# Nanobody contacts on GMP synthase subunit A

This site on GMP synthase [glutamine-hydrolyzing] subunit A from Ignicoccus hospitalis posed a problem of mixed chemistry. Nonpolar side chains lay beside acidic and basic ones, so a nanobody had to cover greasy surface without stripping water from charges it could not pair. Every effect on binding described here, like every structure, was predicted by computation and not measured.

Target sequence: MVKVLVVAFGGQYNHLIKRSIERIGHEAALRPYNLPPPDEGEFDCVVFGGGPLTMPKDFDKVKGLEAYLRWKKPLLGICLGHQVLALLNGGEVGPSPKPEYGDVTIFVDDEDDILRGLAPSFRAWESHNEEVLREPPNSKVIAHSENTRVQALKYYNGPYYGVQFHPEVQHTEKGSLVFQNFVELCKR

Starting nanobody: QVQLQESGGGLVQPGGSLRLSCAASGFTLVVYWMSWVRQAPGEGREWVSDIRGFLANMFYADSVKGRFTIARDNVKNTLYLLMDSLKSDDTAVYYCARRTVVRRGNDLTDRYHWGQGTQVTVSS

Predicted complex (target, then binder):
Amino acid sequence: MVKVLVVAFGGQYNHLIKRSIERIGHEAALRPYNLPPPDEGEFDCVVFGGGPLTMPKDFDKVKGLEAYLRWKKPLLGICLGHQVLALLNGGEVGPSPKPEYGDVTIFVDDEDDILRGLAPSFRAWESHNEEVLREPPNSKVIAHSENTRVQALKYYNGPYYGVQFHPEVQHTEKGSLVFQNFVELCKR
Amino acid sequence: QVQLQESGGGLVQPGGSLRLSCAASGFTLVVYWMSWVRQAPGEGREWVSDIRGFLANMFYADSVKGRFTIARDNVKNTLYLLMDSLKSDDTAVYYCARRTVVRRGNDLTDRYHWGQGTQVTVSS
């Protein structure tokens, strides 16, 4: 039984992240992003969810989330959380020239770890105006779409991953597999 | 309304020191690549130093390594260039710049927002 902390940024889908983890037989708790981190001993893994903040403009509101990196536990950033995680690790985020909304084909470039079972491609739900424009040092781009080069990141400076798409929403093909692959990292 | 305002320039003798400041407003300095760039009379712009993103990796042109230090104060949202062991070759207008990446198709290009510059004159 893995216990996952979902850091919620006020977006529509954070309850779906919690539900997605519960459906695969694990525990999840929601915590507002603007509260201090809880005791790290209560949780095995962290997810940064989506929300209405705009990166990098609103970074001052989320810079305290660096504290979760000091837990050194697996961490998955989704949409906004993906962008926040990239900024915390030295990447660059900015406006997407072709924002993505609705069904988008995601091409898997590296199937290891979090994207296992999703190659060569899958349909995913997107809702973003910004994107990671330049990936952090010590990271690898592991998926892309036609309009967005950085759809997923694997980090080497910690057990961190980010996805721009929403695996928690129904429209994402095999989105539960992303969560299953992530919680397997949490058991270590 | 991104604004960058340099200050701290002036006239110094060779071997002297100066601290340049760049007050930033309209954006959060710590998540961007921030640069110092200088332009000597009759010359093109010469990159001097970067401090890059939240991790604050710092880079220097060979001509200033060991003599100049880039720094920032994230509370005051201010970039600094600490210049020691100044030489006549360091005489220039010093610009603070914010570099952002713009994606066009598959290509990344740099966009710079420039300050007004501050004059540094090293005179014997």
């Amino acid at each position: 039984m893995v216990k996952v902390l979902v850091v919620a940024f006020g977006g529509q889908y954070n309850h779906l992240i919690k539900r997605s983890i519960e459906r695969i037989g694990h525990e999840a708790a929601l915590r507002p992003y603007n509260l201090p981190p809880p005791d790290e001993g209560e949780f095995d893994c962290v997810v940064f969810g989506g929300g209405p903040l705009t990166m990098p403009k609103d970074f001052d509101k989320v810079k305290g989330l660096e504290a979760y990196l000091r837990w050194k536990k697996p961490l998955l950033g989704i949409c906004l959380g993906h962008q926040v995680l990239a900024l915390l690790n030295g990447g660059e985020v900015g406006p997407s020239p072709k924002p993505e909304y609705g069904d988008v084909t995601i091409f898997v470039d590296d199937e290891d770890d979090i994207l296992r079972g999703l190659a060569p491609s899958f349909r995913a739900w997107e809702s973003h105006n910004e994107e990671v424009l330049r990936e952090p040092p010590n990271s690898k781009v592991i998926a892309h779409s036609e309009n967005t080069r950085v759809q997923a990141l694997k980090y080497y400076n910690g057990p961190y991953y980010g996805v721009q798409f929403h695996p928690e929403v129904q429209h994402t093909e095999k989105g539960s597999l992303v969560f299953q692959n992530f919680v397997e990292l949490c058991k270590r | 309304q991104v604004q960058l305002q340099e200050s701290g320039g002036g006239l110094v003798q060779p071997g002297g020191s100066l601290r340049l400041s760049c007050a930033a407003s309209g954006f959060t300095l710590v998540v961007y690549w921030m640069s110092w760039v200088r332009q000597a009379p009759g010359e093109g712009r010469e990159w001097v130093s970067d401090i890059r993103g939240f991790l604050a990796n710092m880079f220097y042109a060979d001509s200033v390594k060991g003599r100049f230090t880039i720094a920032r104060d994230n509370v005051k949202n201010t970039l600094y260039l600490l210049m020691d062991s100044l030489k006549s070759d360091d005489t220039a207008v010093y610009y603070c710049a914010r570099r952002t990446v713009v994606r066009r198709g598959n290509d990344l290009t740099d966009r710079y927002h420039w300050g007004q510059g501050t004059q540094v004159t090293v005179s014997s």

Numbering is sequential along each chain and follows no antibody scheme. Each trial mutated the reference, meaning the best design so far, and was compared with it.

## The CDR2 side of the interface

Trial 1 combined L55V in CDR2 with N106D in CDR3. The binder's L55 had rested against target N89 and G90, while its N106 had no lasting partner. The variant ranked lower and was set aside. It could not be placed reliably on the target. A shorter side chain at 55 or a new charge at 106 may have been responsible, but the two were not separated.

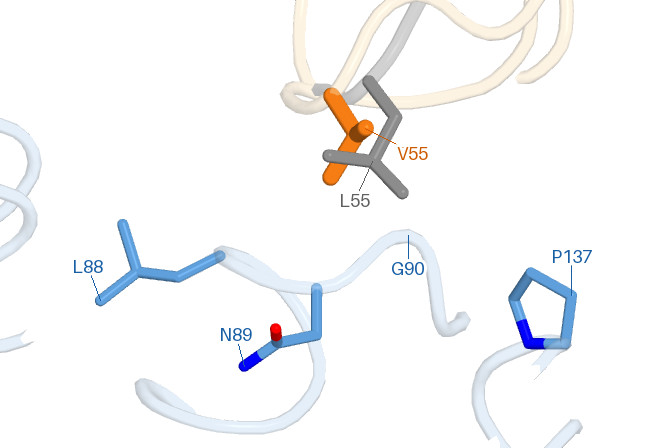
L55V beside target L88, N89 and G90, with the old side chain in gray, the new one in orange and target residues in blue. Throughout, dashed lines are the polar contacts of just the one model drawn; the text goes by what most predictions agree on, which may be fewer bonds.

Trial 2 made F54V, replacing a CDR2 ring that lay against target F59, E66 and L88. The result was a predicted gain, and V54 entered the reference. Valine kept F59 and L88, added L87 and no longer touched E66, while the binder's R103 picked up target L133. A compact aliphatic group probably suited this nonpolar patch better than a ring extending to a carboxylate.

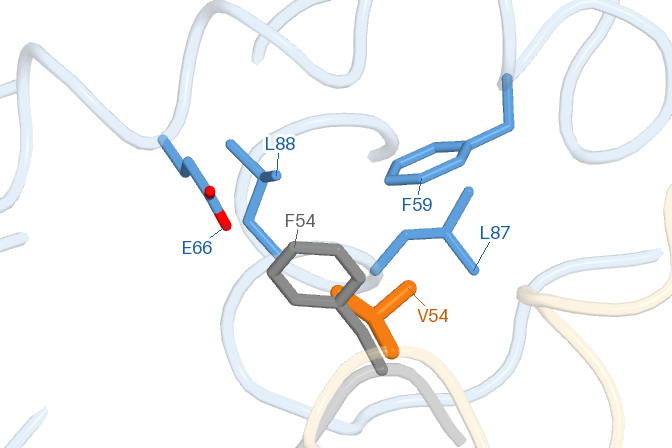
F54V among target F59, E66, L87 and L88.

## CDR1 and CDR3 over target F59 and L133

Trial 3 introduced V31M in CDR1, where valine touched target P56 and F59. It ranked far lower, so valine stayed. No dependable binding geometry emerged, perhaps because the longer methionine did not fit where the loop approached the target.

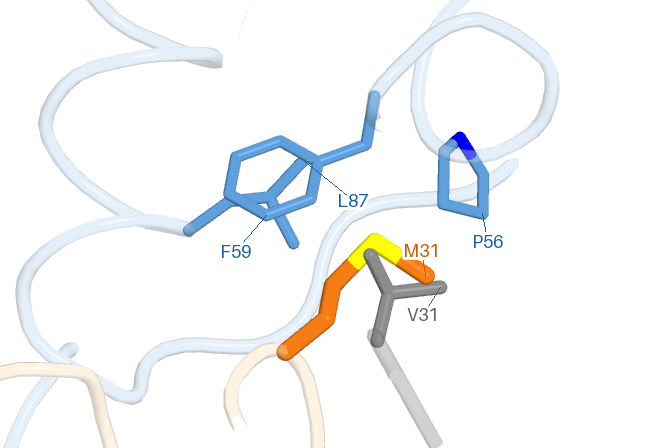
V31M next to target P56, F59 and L87.

Trial 4 paired V101T with L108P, both in CDR3. V101 had sat against target E92 and L133, and L108 against target R134. A large predicted loss followed, and the pair was dropped. The modelled complex was too uncertain to read. Proline could have removed packing and bent the loop, although this trial could not assign the loss to either mutation.

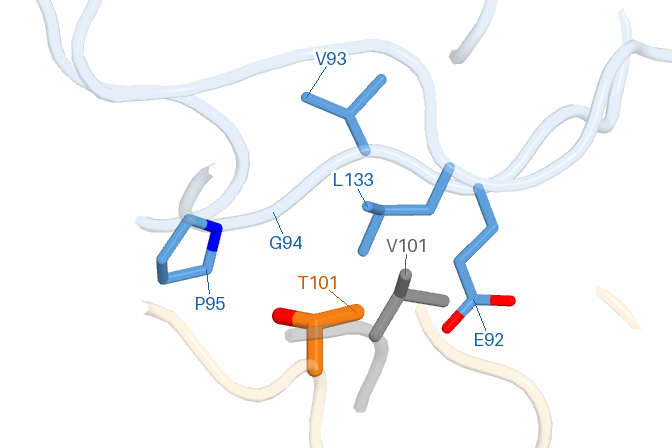
V101T near target E92, V93 and L133, with the old binder laid onto the new pose.

Trial 5 changed the same valine alone, with V101N, at its contact with target E92 and L133. This variant ranked far below the reference and was discarded. Its position on the target was unresolved. Asparagine is polar and lacks valine's branch at the beta carbon, so a poorer fit against L133 was one plausible cause.

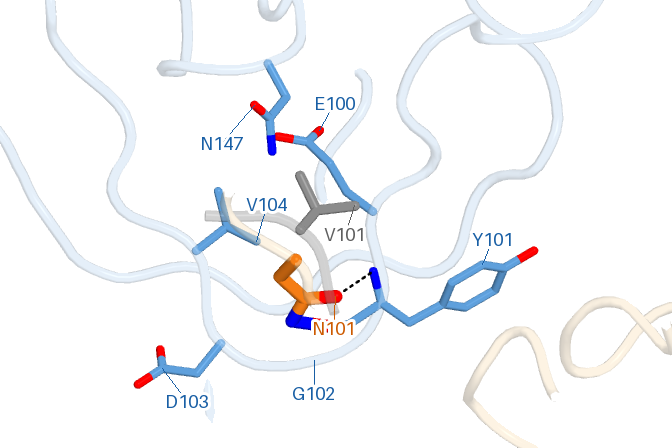
V101N with target E100, Y101, D103 and N147, the old binder superimposed on the new pose.

Trial 6 joined V31I, at the contact with target P56 and F59, to V101T, at the contact with target E92 and L133. The predicted loss was large, and the reference stood. There was no trustworthy pose to inspect. Isoleucine may have crowded position 31, as suspected for methionine, but the threonine's share was unknown.

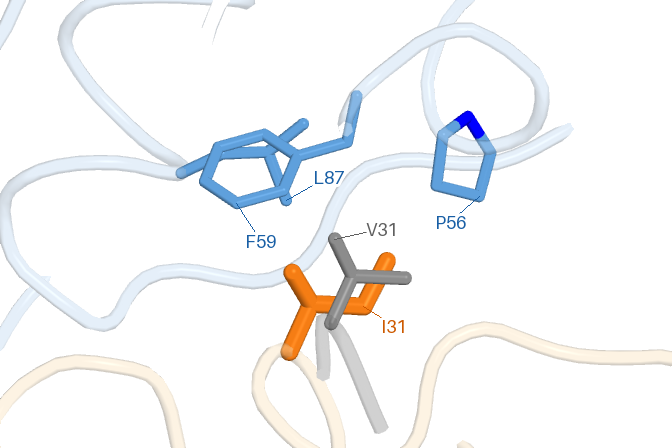
V31I facing target P56, F59 and L87.

## CDR3 and CDR1 around target R149, R134 and D60

Trial 7 made N106Y at a CDR3 position that had no persistent contact with the target. It ranked higher, and Y106 was carried forward with V54. The tyrosine lay against target H144 and R149 and hydrogen-bonded to the backbone of S145, while the binder's R103 lost its contact with L133. The likely benefit was reach: a ring offers a broad face to histidine and arginine, and its hydroxyl can satisfy an exposed peptide group.

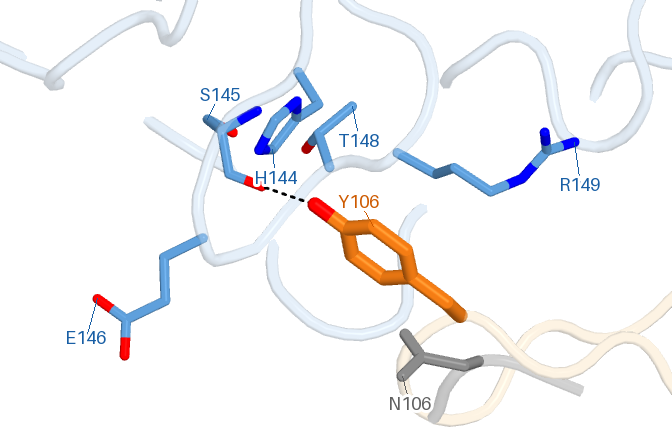
N106Y alongside target H144, S145 and R149.

Trial 8 combined W33H in CDR1 with V101R in CDR3. Both original residues touched target E92, and V101 also met L133. The pair ranked far lower and was not kept. No credible complex was obtained. Arginine might have been too long for position 101, or repelled by target R134, but removing the tryptophan could also have mattered.

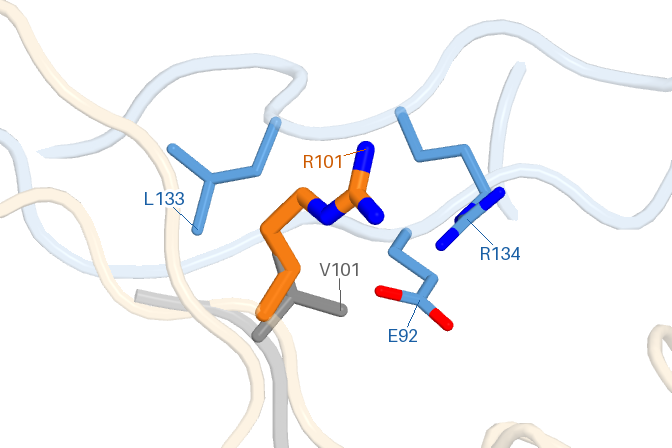
V101R with target E92, L133 and R134.

Trial 9 used L108V to shorten the CDR3 leucine that leaned on target R134. This brought a large predicted loss, so leucine was retained. The variant found no well-defined placement. Valine probably could not reach the nonpolar stretch of the arginine side chain, an explanation that would also fit the proline in trial 4.

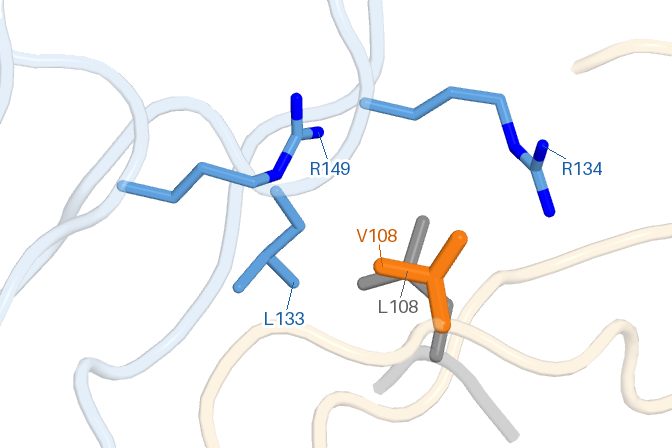
L108V near target L133, R134 and R149.

Trial 10 tested V31F at the CDR1 contact with target P56 and F59. The design ranked far lower and was dropped. Its binding geometry was again uncertain. Methionine, isoleucine and phenylalanine had now all appeared in large predicted losses, suggesting little spare room at 31, although isoleucine had not been tested alone.

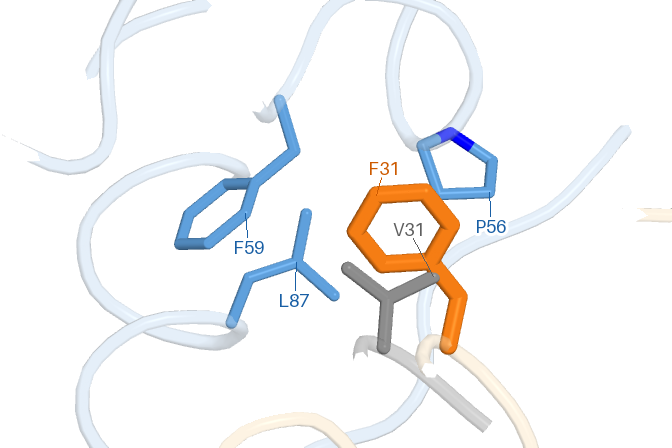
V31F beside target P56, F59 and L87.

Trial 11 brought together T28N in CDR1 and V101T in CDR3. In the reference, T28 only grazed target K57 and D60, while V101 lay against target E92 and L133. Together they gave a predicted gain, and both joined the reference. N28 hydrogen-bonded to D60. T101 kept the L133 packing, formed hydrogen bonds to E92 and R134, and made a backbone hydrogen bond to E92. Elsewhere, binder L108 gained target R149, and binder W33 eased away from E92.

Threonine keeps valine's branched shape while offering a hydroxyl, which plausibly suited these charged neighbors, but neither mutation could be credited alone. The result pointed toward L108P and V31I as the liabilities in trials 4 and 6, with the caveat that those variants also lacked Y106 and N28.

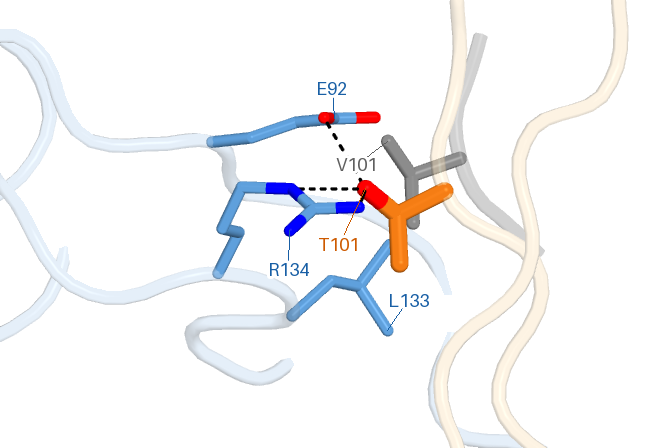
V101T among target E92, L133 and R134.

Trial 12 changed adjacent CDR1 residues with Y32M and W33Y. Y32 had only brushed target P56, and W33 had similarly faint contact with target G90 and R134. The variant ranked lower, leaving the reference in place. M32 still skimmed P56, and Y33 hydrogen-bonded to the G90 backbone. However, binder V31, L55 and L108 lost their packing against target P56, G90 and R149, respectively. The new bond may have come at the cost of how the loops were seated.

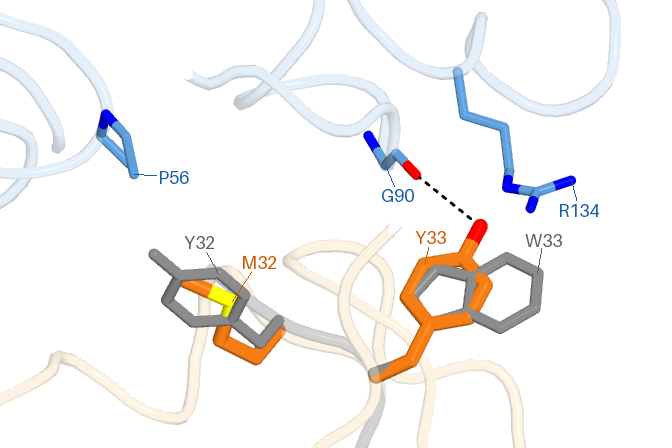
Y32M and W33Y with target P56, G90 and R134.

## CDR3 and the target's glutamates

Trial 13 made T100V, where the threonine had marginal contact with target E92. The ranking was essentially unchanged, and the mutation was not adopted. Valine stayed just as peripheral. Binder R99 gained a salt bridge to E92 while binder V54 lost target L87, changes that may have been minor or offsetting.

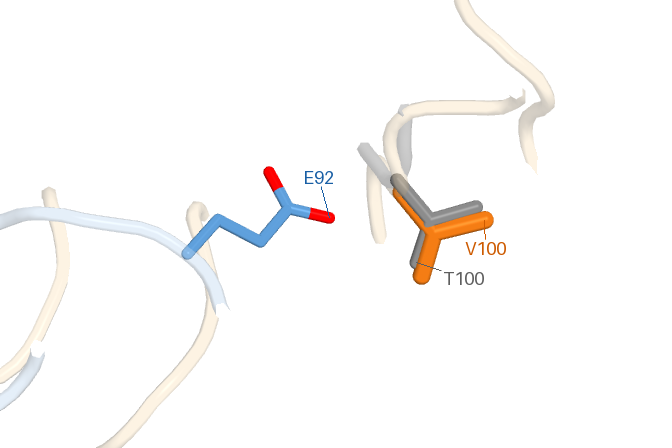
T100V next to target E92.

Trial 14 reversed a charge with R111E, at a residue with no stable target partner. It ranked about level with the reference, which kept R111. The glutamate found no partner either, probably explaining the tolerance. The salt bridge from binder R99 to target E92 appeared here too, again without a predicted gain.

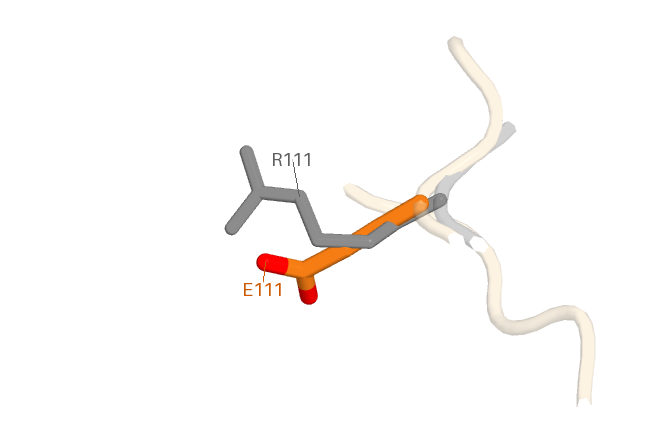
R111E, with no target residue close enough to be drawn.

Trial 15 introduced R103M. The arginine had lain against target P97, formed a salt bridge with E131 and hydrogen-bonded to the backbone of N147. The predicted loss was large, and R103 stayed. No reliable arrangement was found for the variant. Methionine offers a long, flexible chain but neither charge nor hydrogen-bond donors, so the guanidinium group was probably what mattered.

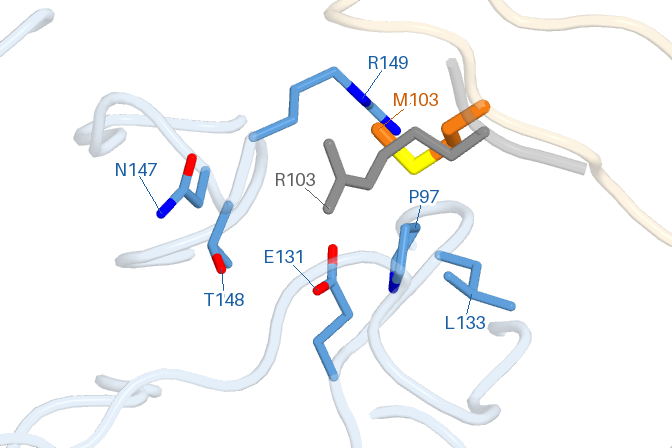
R103M near target P97, E131 and N147.

## The whole interface

The best design was that of trial 11, carrying T28N, F54V, V101T and N106Y. It ranked far higher than the start, and its interface was predicted with moderate confidence.

Final nanobody: QVQLQESGGGLVQPGGSLRLSCAASGFNLVVYWMSWVRQAPGEGREWVSDIRGVLANMFYADSVKGRFTIARDNVKNTLYLLMDSLKSDDTAVYYCARRTTVRRGYDLTDRYHWGQGTQVTVSS

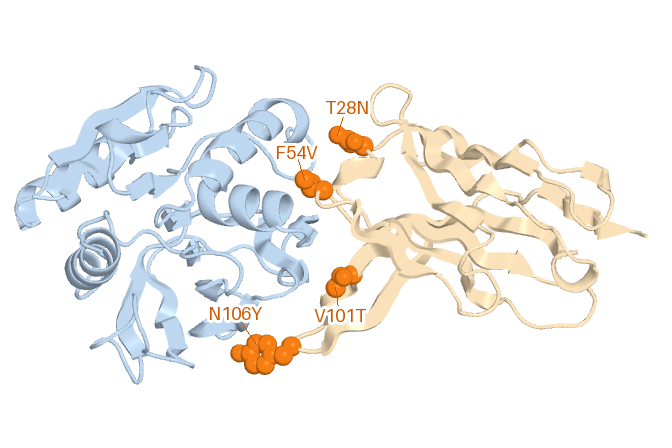
The final complex, with the target in pale blue, the binder in pale orange and side chains that differ from the start as orange spheres.

On the nonpolar side of the site, the predictions favored compact aliphatic residues: binder V31 against target P56 and F59, and binder V54 against target F59, L87 and L88. Nearby, the binder's L55 covered target N89 and G90.

On the charged side, they favored side chains that combined packing with polar bonds. These were arginine at binder position 103 for target E131 and N147, tyrosine at 106 for target H144, S145 and R149, and a small beta-branched residue at 101 over target E92 and L133. Threonine there was favored together with asparagine at 28, which reached target D60. Leucine at 108 packed against target R134 and R149, and binder D110, never varied, formed a salt bridge with R134.

The predictions argued against enlarging binder residue 31, shortening 108, placing asparagine at 101 or removing the charge at 103. Arginine at 101 and the replacements at 32, 33 and 55 were also disfavored, though only in combinations, while the mutations at 100 and 111 made little predicted difference.